# Mutating a nanobody against sigma-54

The target is a protein annotated as RNA polymerase subunit sigma-54, from unclassified Betaproteobacteria, and the sequence may cover just one domain. The site spans two helices, nearby loops and part of a strand.

Target sequence: MHNPVEIVLRGISDSGALKPYIAEEADKLCRQCDRIQTCHVVAEVLHRPKRQGAQFAVRLNITLPGTEVVVNREHGEDVYIALHDAFEAASLQLKDHMRRQSEVERRSRNGTPSPGR

Starting nanobody: QVKLEESGGGSVQTGGSLRLTCAASGRTSSIAVMGWFRQAPGKEREFVSGIHWIVGFPGYADSVKGRFTISRDNAKNTVDLQMNSLKPEDTAIYYCAAILIGLDWDEPENVDYWGQGTQVTVSS

Structure prediction before any mutation:
């Protein structure tokens, strides 16, 4: 693991498997993209009395050299689904970023002038 | 309504293994988590293990980590608890639990449906 994940739970206890789940998902991102510098995860209860249709919000802030990926997701009554959706979105954005970065680097390495004809 | 039926309980010696199965029937499409709680005589029901039905991630009480493994079969609507390296302190009635809301699933008050329970006895 290159960078430890920072996990903030607001209005949510670390029950069952919540922090381990977040840590596993963050580790998957780090294995996908070795340029990740930090991964910050905030999971919070937006509207809660007990079982009256709780709403959960998840924010991911993932930093890379020169850029940042920010993902927000919400789900009624299931914070694990909000987390799953947020990490899936982050994974897709990171894949697109890495593809674009590789293409930029390839063009930079191939920028040596060819002999004219 | 959801009905839960446990099987697989019994008696073993310390170090032995048992496998519990819970089958869910009825309106199972709303289940977020399935899992297991246990209750020893004179004690409160305590969380053992659960698995989130959609994301498939398991959770374990500290006292059983590394010894118990939970798994699910979405096609059969079952969860299994493989219990290895059993100790006398694992002796309890084990209850299957179904939870409709995927938060705080290690608390008995959040369980929506309970099975009848199956006895597990571990002798010295």
């Amino acid at each position: 693991m290159h960078n430890p994940v920072e996990i903030v739970l607001r209005g949510i206890s670390d029950s069952g498997a919540l922090k381990p789940y977040i840590a596993e998902e963050a580790d998957k991102l780090c294995r996908q993209c070795d340029r990740i510098q930090t991964c910050h995860v905030v999971a919070e209860v937006l509207h809660r009395p007990k079982r009256q249709g709780a709403q959960f919000a998840v924010r991911l802030n993932i930093t890379l050299p020169g850029t940042e990926v920010v993902v927000n997701r919400e789900h009624g009554e299931d914070v694990y689904i909000a987390l799953h959706d947020a990490f899936e979105a982050a994974s897709l954005q990171l894949k697109d970023h890495m593809r674009r970065q590789s293409e930029v680097e390839r063009r930079s390495r191939n920028g040596t002038p060819s002999p004219g004809r | 309504q959801v009905k839960l039926e446990e099987s697989g309980g019994g008696s073993v010696q310390t170090g032995g293994s048992l496998r519990l199965t819970c089958a869910a029937s009825g309106r199972t499409s709303s289940i977020a988590v399935m899992g297991w709680f246990r209750q020893a005589p004179g004690k409160e029901r305590e969380f053992v293990s659960g698995i989130h039905w959609i994301v498939g991630f398991p959770g374990y009480a500290d006292s059983v980590k590394g010894r118990f493994t939970i798994s699910r079969d979405n096609a059969k609507n079952t969860v299994d608890l493989q219990m290895n390296s059993l100790k006398p302190e694992d002796t309890a009635i084990y209850y299957c639990a179904a939870i409709l809301i995927g938060l705080d699933w290690d608390e008995p008050e959040n369980v929506d449906y309970w099975g009848q329970g199956t006895q597990v006895t571990v002798s010295s």

Residues are numbered sequentially along each chain, without an antibody numbering scheme. All structures and effects here come from computation, not from experiment. Each variant is made from, and compared with, the best design so far, called the reference.

## H52R

Can arginine replace the nanobody's H52, a CDR2 residue that hydrogen-bonds to target D78 and packs against D78 and Y80?

Predicted binding is much weaker, and no reliable bound structure emerges. Although arginine complements aspartate's charge, it may be too long and flexible for the space the ring occupies.

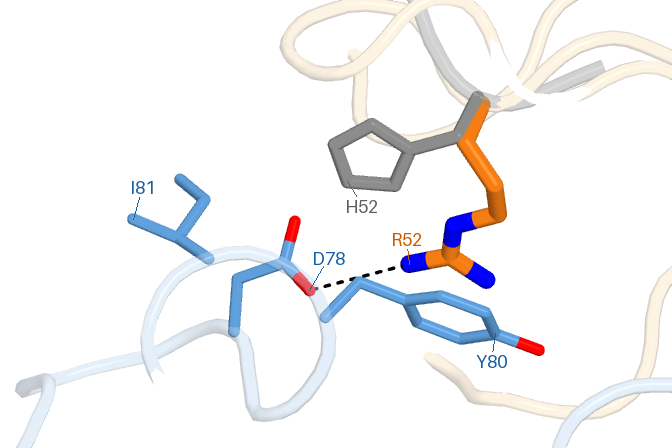
H52R beside target D78, Y80 and I81, with the old side chain gray, the new one orange and target residues blue. The close-ups each come from a single predicted structure, whose polar contacts are dashed; the description keeps to bonds found in a majority of the models.

## G102P

What happens when proline replaces G102 in CDR3, which only grazes the target from E77 to Y80?

The variant outperforms in silico and becomes the reference. P102 packs against target D78 and Y80, although nanobody D106 stops packing on target S15. Proline probably adds a compact contact surface while stiffening the loop.

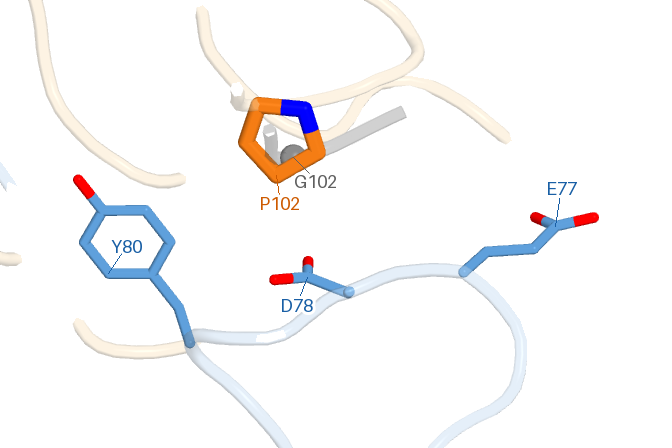
G102P with target E77, D78 and Y80.

## A32I

A32 in CDR1 lies just within reach of target D78, so how does the larger isoleucine fare?

The predicted effect is negative. I32 still only brushes D78. Nanobody D106 regains its packing on target S15, but P102 loses target Y80, suggesting that the added bulk disturbs CDR3.

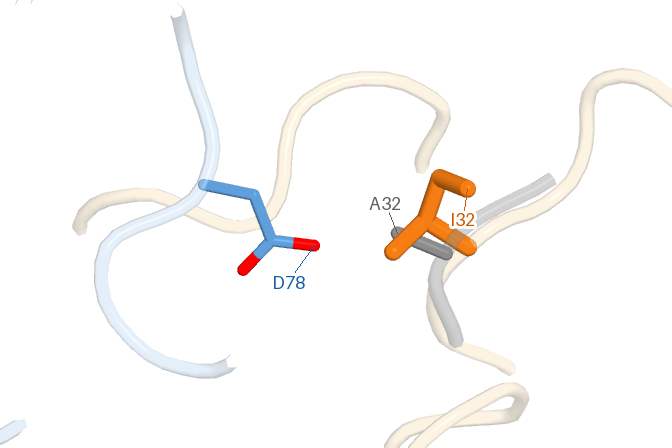
A32I next to target D78.

## P102Y and W105L

P102 packs on target D78 and Y80, while W105, also in CDR3, packs on target A17 and Y80 and hydrogen-bonds to Y80. What if they become tyrosine and leucine?

This variant is expected to be a far weaker binder, and its placement is uncertain. Crowding at 102 or loss of the aromatic ring at 105 could be responsible.

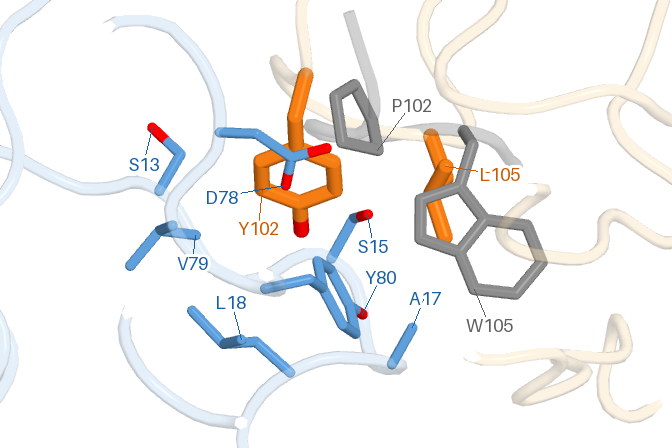
P102Y and W105L among target S13, S15, A17, L18 and D78 to Y80.

## W105N

Can asparagine take over W105's packing on target A17 and Y80 and its hydrogen bond to Y80?

The mutation is expected to reduce affinity. N105 makes only glancing contact with Y80, probably because a small amide cannot cover the surface that a broad ring does.

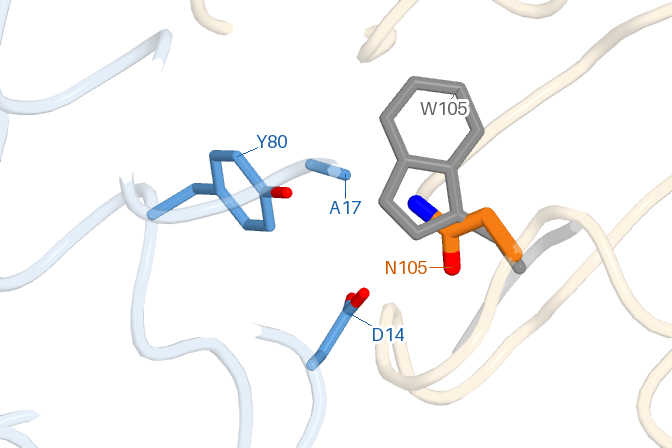
W105N near target D14, A17 and Y80.

## D104N and W105Y

D104 in CDR3 hydrogen-bonds to target S13 and, through a backbone bond, to D14, whose like charge lies close by. W105 rests on target A17 and Y80. How do asparagine and tyrosine compare?

Predicted binding is stronger, and both mutations enter the reference. N104 hydrogen-bonds to the backbone of target S13 and S15, bonds further with S15, and packs on D14 and S15. Y105 keeps tryptophan's packing partners without its hydrogen bond, and nanobody L103 gains target I12. Relief of charge repulsion is a plausible explanation, but neither mutation can be credited alone.

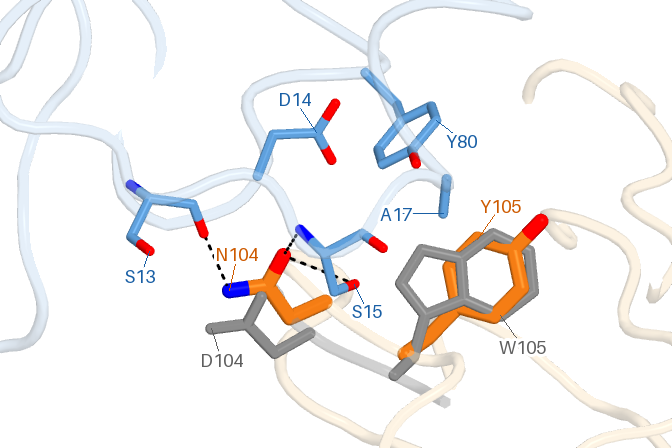
D104N and W105Y with target S13, D14, S15, A17 and Y80.

## L103K and Y105S

In CDR3, L103 packs against target I12 and F56, and Y105 against target A17 and Y80. What do lysine and serine do in their place?

The pair underperforms badly in silico, yielding no dependable model of the complex. Lysine brings charge to a hydrophobic patch and serine removes a ring, either of which could be costly.

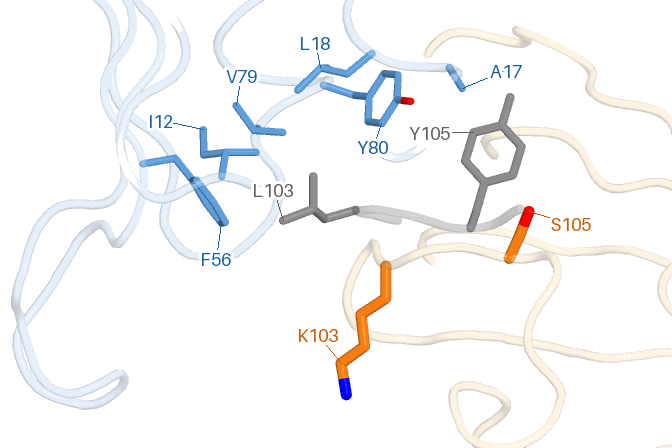
L103K and Y105S among target I12, A17, L18, F56, V79 and Y80.

## A32I in the current reference

With CDR3 now altered and A32 still only skimming target D78, what does isoleucine do?

Predicted binding is again weaker. I32 comes into no closer contact with D78, and the contacts do not explain the loss.

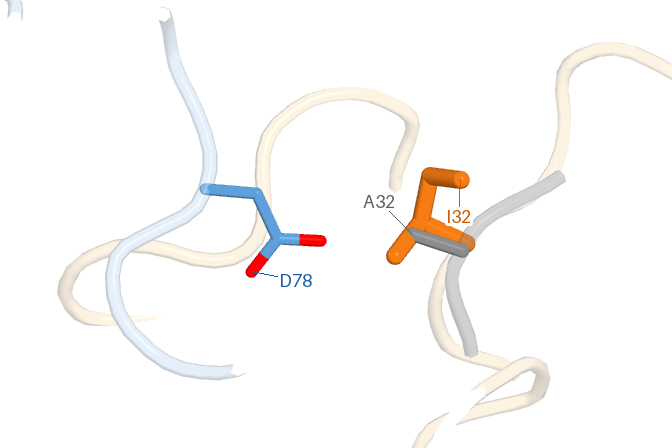
A32I beside target D78.

## F57R

F57 in CDR2 lies against target P20, Y21 and E24. How does arginine suit this stretch of helix?

The predicted effect is strongly negative. R57 forms a salt bridge with E24 and keeps Y21 but loses P20. Nanobody I54 and V55 also lose their packing on target I81 and Y80, respectively. An exposed ion pair apparently cannot repay the lost nonpolar contact.

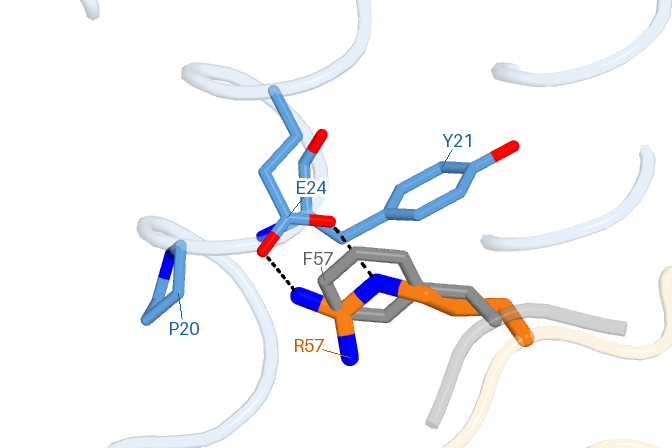
F57R facing target P20, Y21 and E24.

## L103P and Y105V

Could proline and valine stand in for L103, on target I12 and F56, and Y105, on target A17 and Y80?

Together they are expected to reduce affinity sharply, and the binding geometry is unresolved. Both are nonpolar but may be too short to reach these partners, and proline could also distort the loop.

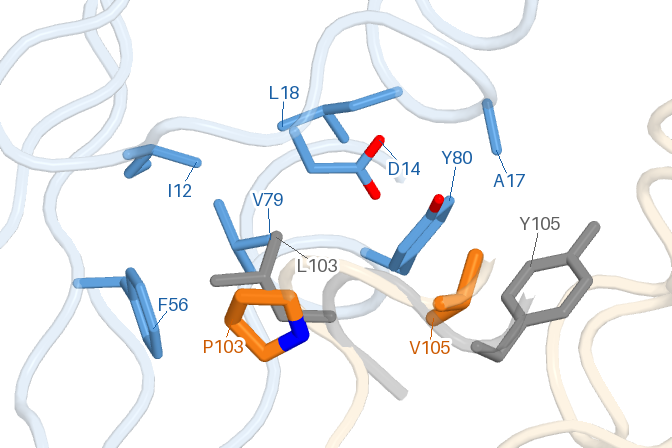
L103P and Y105V among target I12, D14, A17, L18, F56, V79 and Y80.

## A32L

What does leucine do at A32, given alanine's marginal contact with target D78?

The variant is expected to be a weaker binder. L32 does pack on D78, but nanobody N104 loses its hydrogen bond to the backbone of target S15. As with isoleucine, a bulky nonpolar group seems poorly suited to this spot beside an acid.

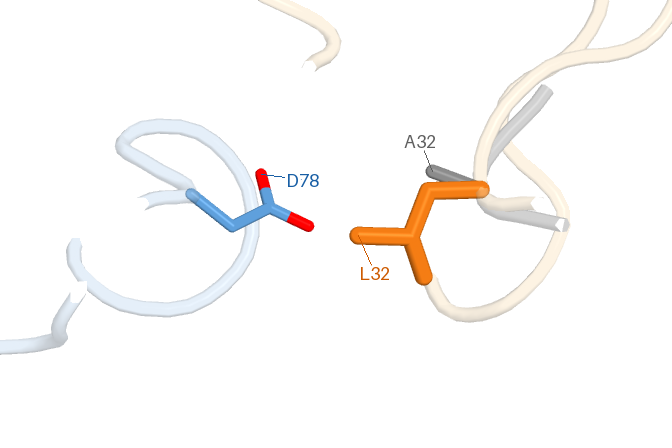
A32L next to target D78.

## F57Y

Does a hydroxyl matter on F57, whose ring contacts target P20, Y21 and E24?

Tyrosine underperforms in silico. It keeps Y21 and E24 but, like arginine, loses P20. The polar tip may shift the ring away from its preferred seat.

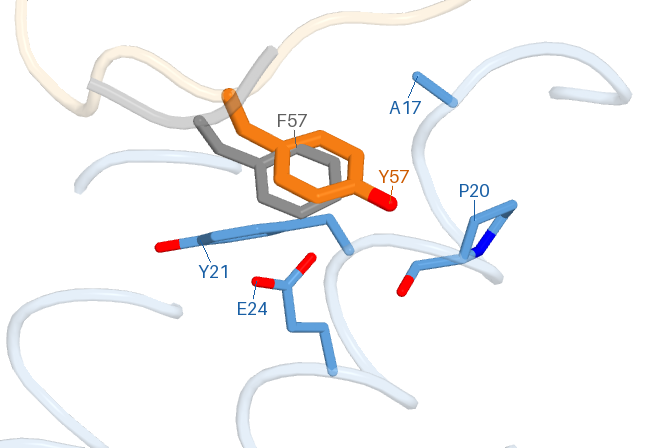
F57Y with target A17, P20, Y21 and E24.

## H52Q

How does glutamine compare with H52, which hydrogen-bonds to target D78 and packs on D78 and Y80?

Predicted binding is far weaker. Q52 retains the hydrogen bond and the Y80 contact but no longer packs on D78. Taken with the arginine result, this suggests that histidine's compact, flat shape matters beyond its hydrogen bonding.

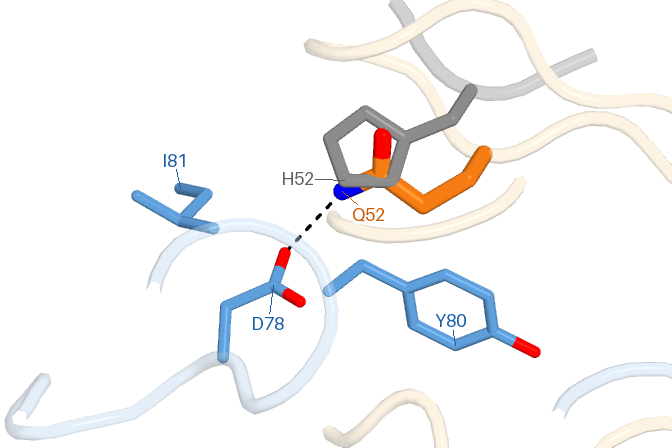
H52Q beside target D78, Y80 and I81.

## V55I and P102F

V55 in CDR2 nestles against target Y21, Y80 and H84, and P102 against target D78 and Y80. What follows from enlarging them to isoleucine and phenylalanine?

The predicted effect is heavily negative, with no trustworthy bound arrangement. Either could crowd the interface. Both variants with an aromatic residue at 102 fare poorly, but each carries a second mutation.

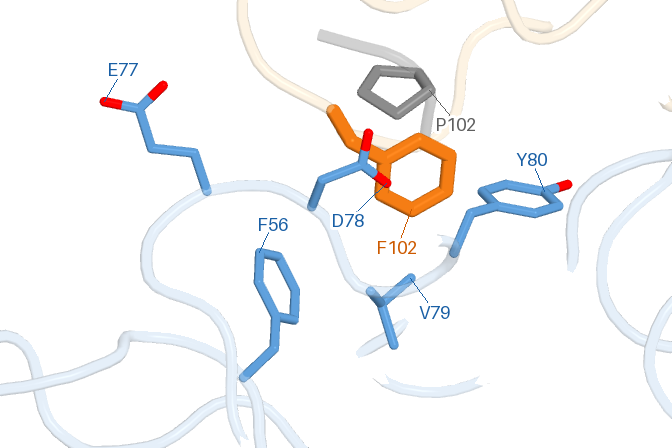
P102F among target F56 and E77 to Y80.

## Y105G

What if glycine replaces Y105, the side chain that packs on target A17 and Y80?

The variant is expected to bind much more weakly and cannot be placed reliably on the target. Glycine removes the packing surface and probably loosens CDR3.

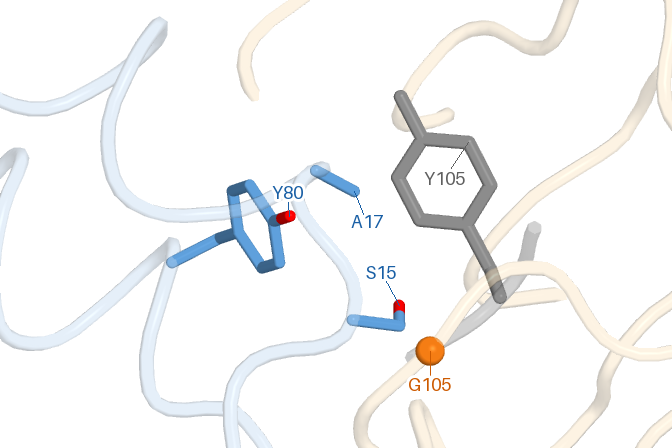
Y105G laid onto the reference's pose, with target S15, A17 and Y80.

## Y105T

Can threonine, which also carries a hydroxyl, replace Y105 against target A17 and Y80?

It underperforms by a wide margin in silico. T105 merely grazes target S15, and nanobody N104 loses its bond to the S15 backbone. The ring appears to be what counts, perhaps also by positioning its neighbor.

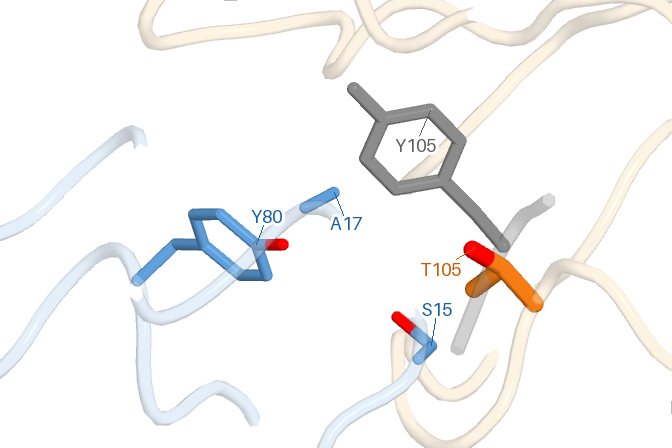
Y105T near target S15, A17 and Y80.

## N104P

N104 hydrogen-bonds to target S13 and S15 and packs on D14 and S15. How does proline fit here?

The mutation is expected to reduce affinity greatly. P104 has only faint contact with S13 and S15. With neither a polar side chain nor a backbone NH, proline likely cannot pair with this loop as aspartate and asparagine do.

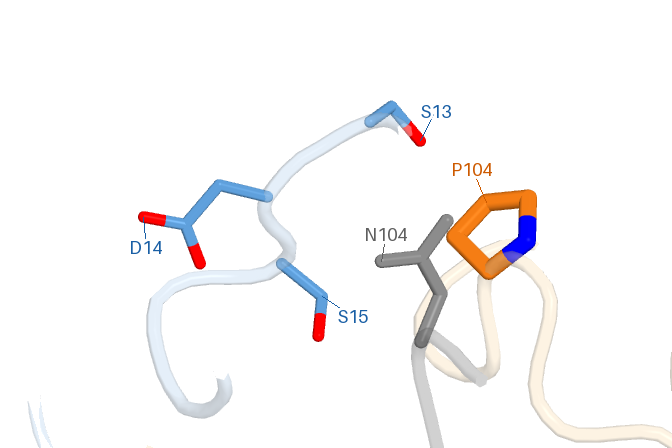
N104P with target S13, D14 and S15.

## I101S

What happens when I101 in CDR3, which packs on target E77, shrinks to serine?

The mutation is expected to enhance affinity and is kept. S101 has no persistent target contact. However, nanobody F57 gains packing on target A17, and D106 packs on target S15 and hydrogen-bonds to the G16 backbone. Removing a hydrophobic group beside glutamate may let the other contacts settle.

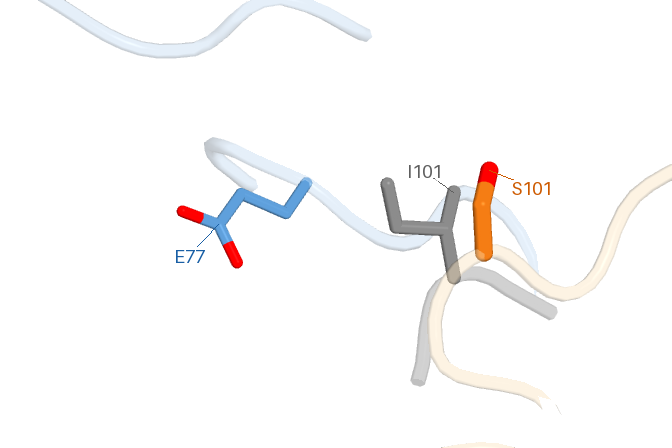
I101S beside target E77.

## The resulting design

The best design carries I101S, G102P, D104N and W105Y, all in CDR3. Its predicted binding is much stronger than that of the starting nanobody, and its interface is modelled with confidence.

Final sequence: QVKLEESGGGSVQTGGSLRLTCAASGRTSSIAVMGWFRQAPGKEREFVSGIHWIVGFPGYADSVKGRFTISRDNAKNTVDLQMNSLKPEDTAIYYCAAILSPLNYDEPENVDYWGQGTQVTVSS

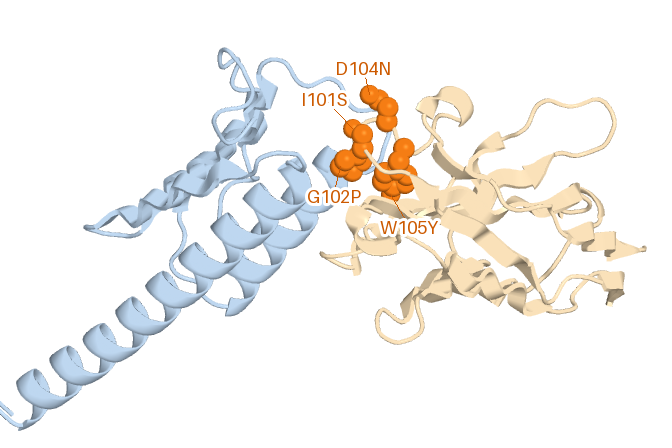
The final complex, with the target pale blue, the nanobody pale orange and side chains that differ from the start shown as orange spheres.

## What this target wants

Around target D78 and Y80, the predictions favor compact rings: histidine at nanobody position 52 and proline at 102. Along the helix from target A17 to E24, they favor phenylalanine at 57 over tyrosine or arginine. Nanobody I54, V55 and L103 supply further nonpolar packing, with L103 reaching target I12 and F56, though none is mutated alone.

For the target loop from S13 to G16, the predictions favor hydrogen-bonding partners, with asparagine at nanobody position 104 and aspartate at 106 in the best design. Next to them, position 105 does best with an aromatic ring against target A17.

The predictions favor small side chains at 32 and 101, beside the target's acidic D78 and E77. They argue against bulky hydrophobic residues there, small residues at 105, proline at 104, and trading a well-packed ring at 52 or 57 for a complementary charge.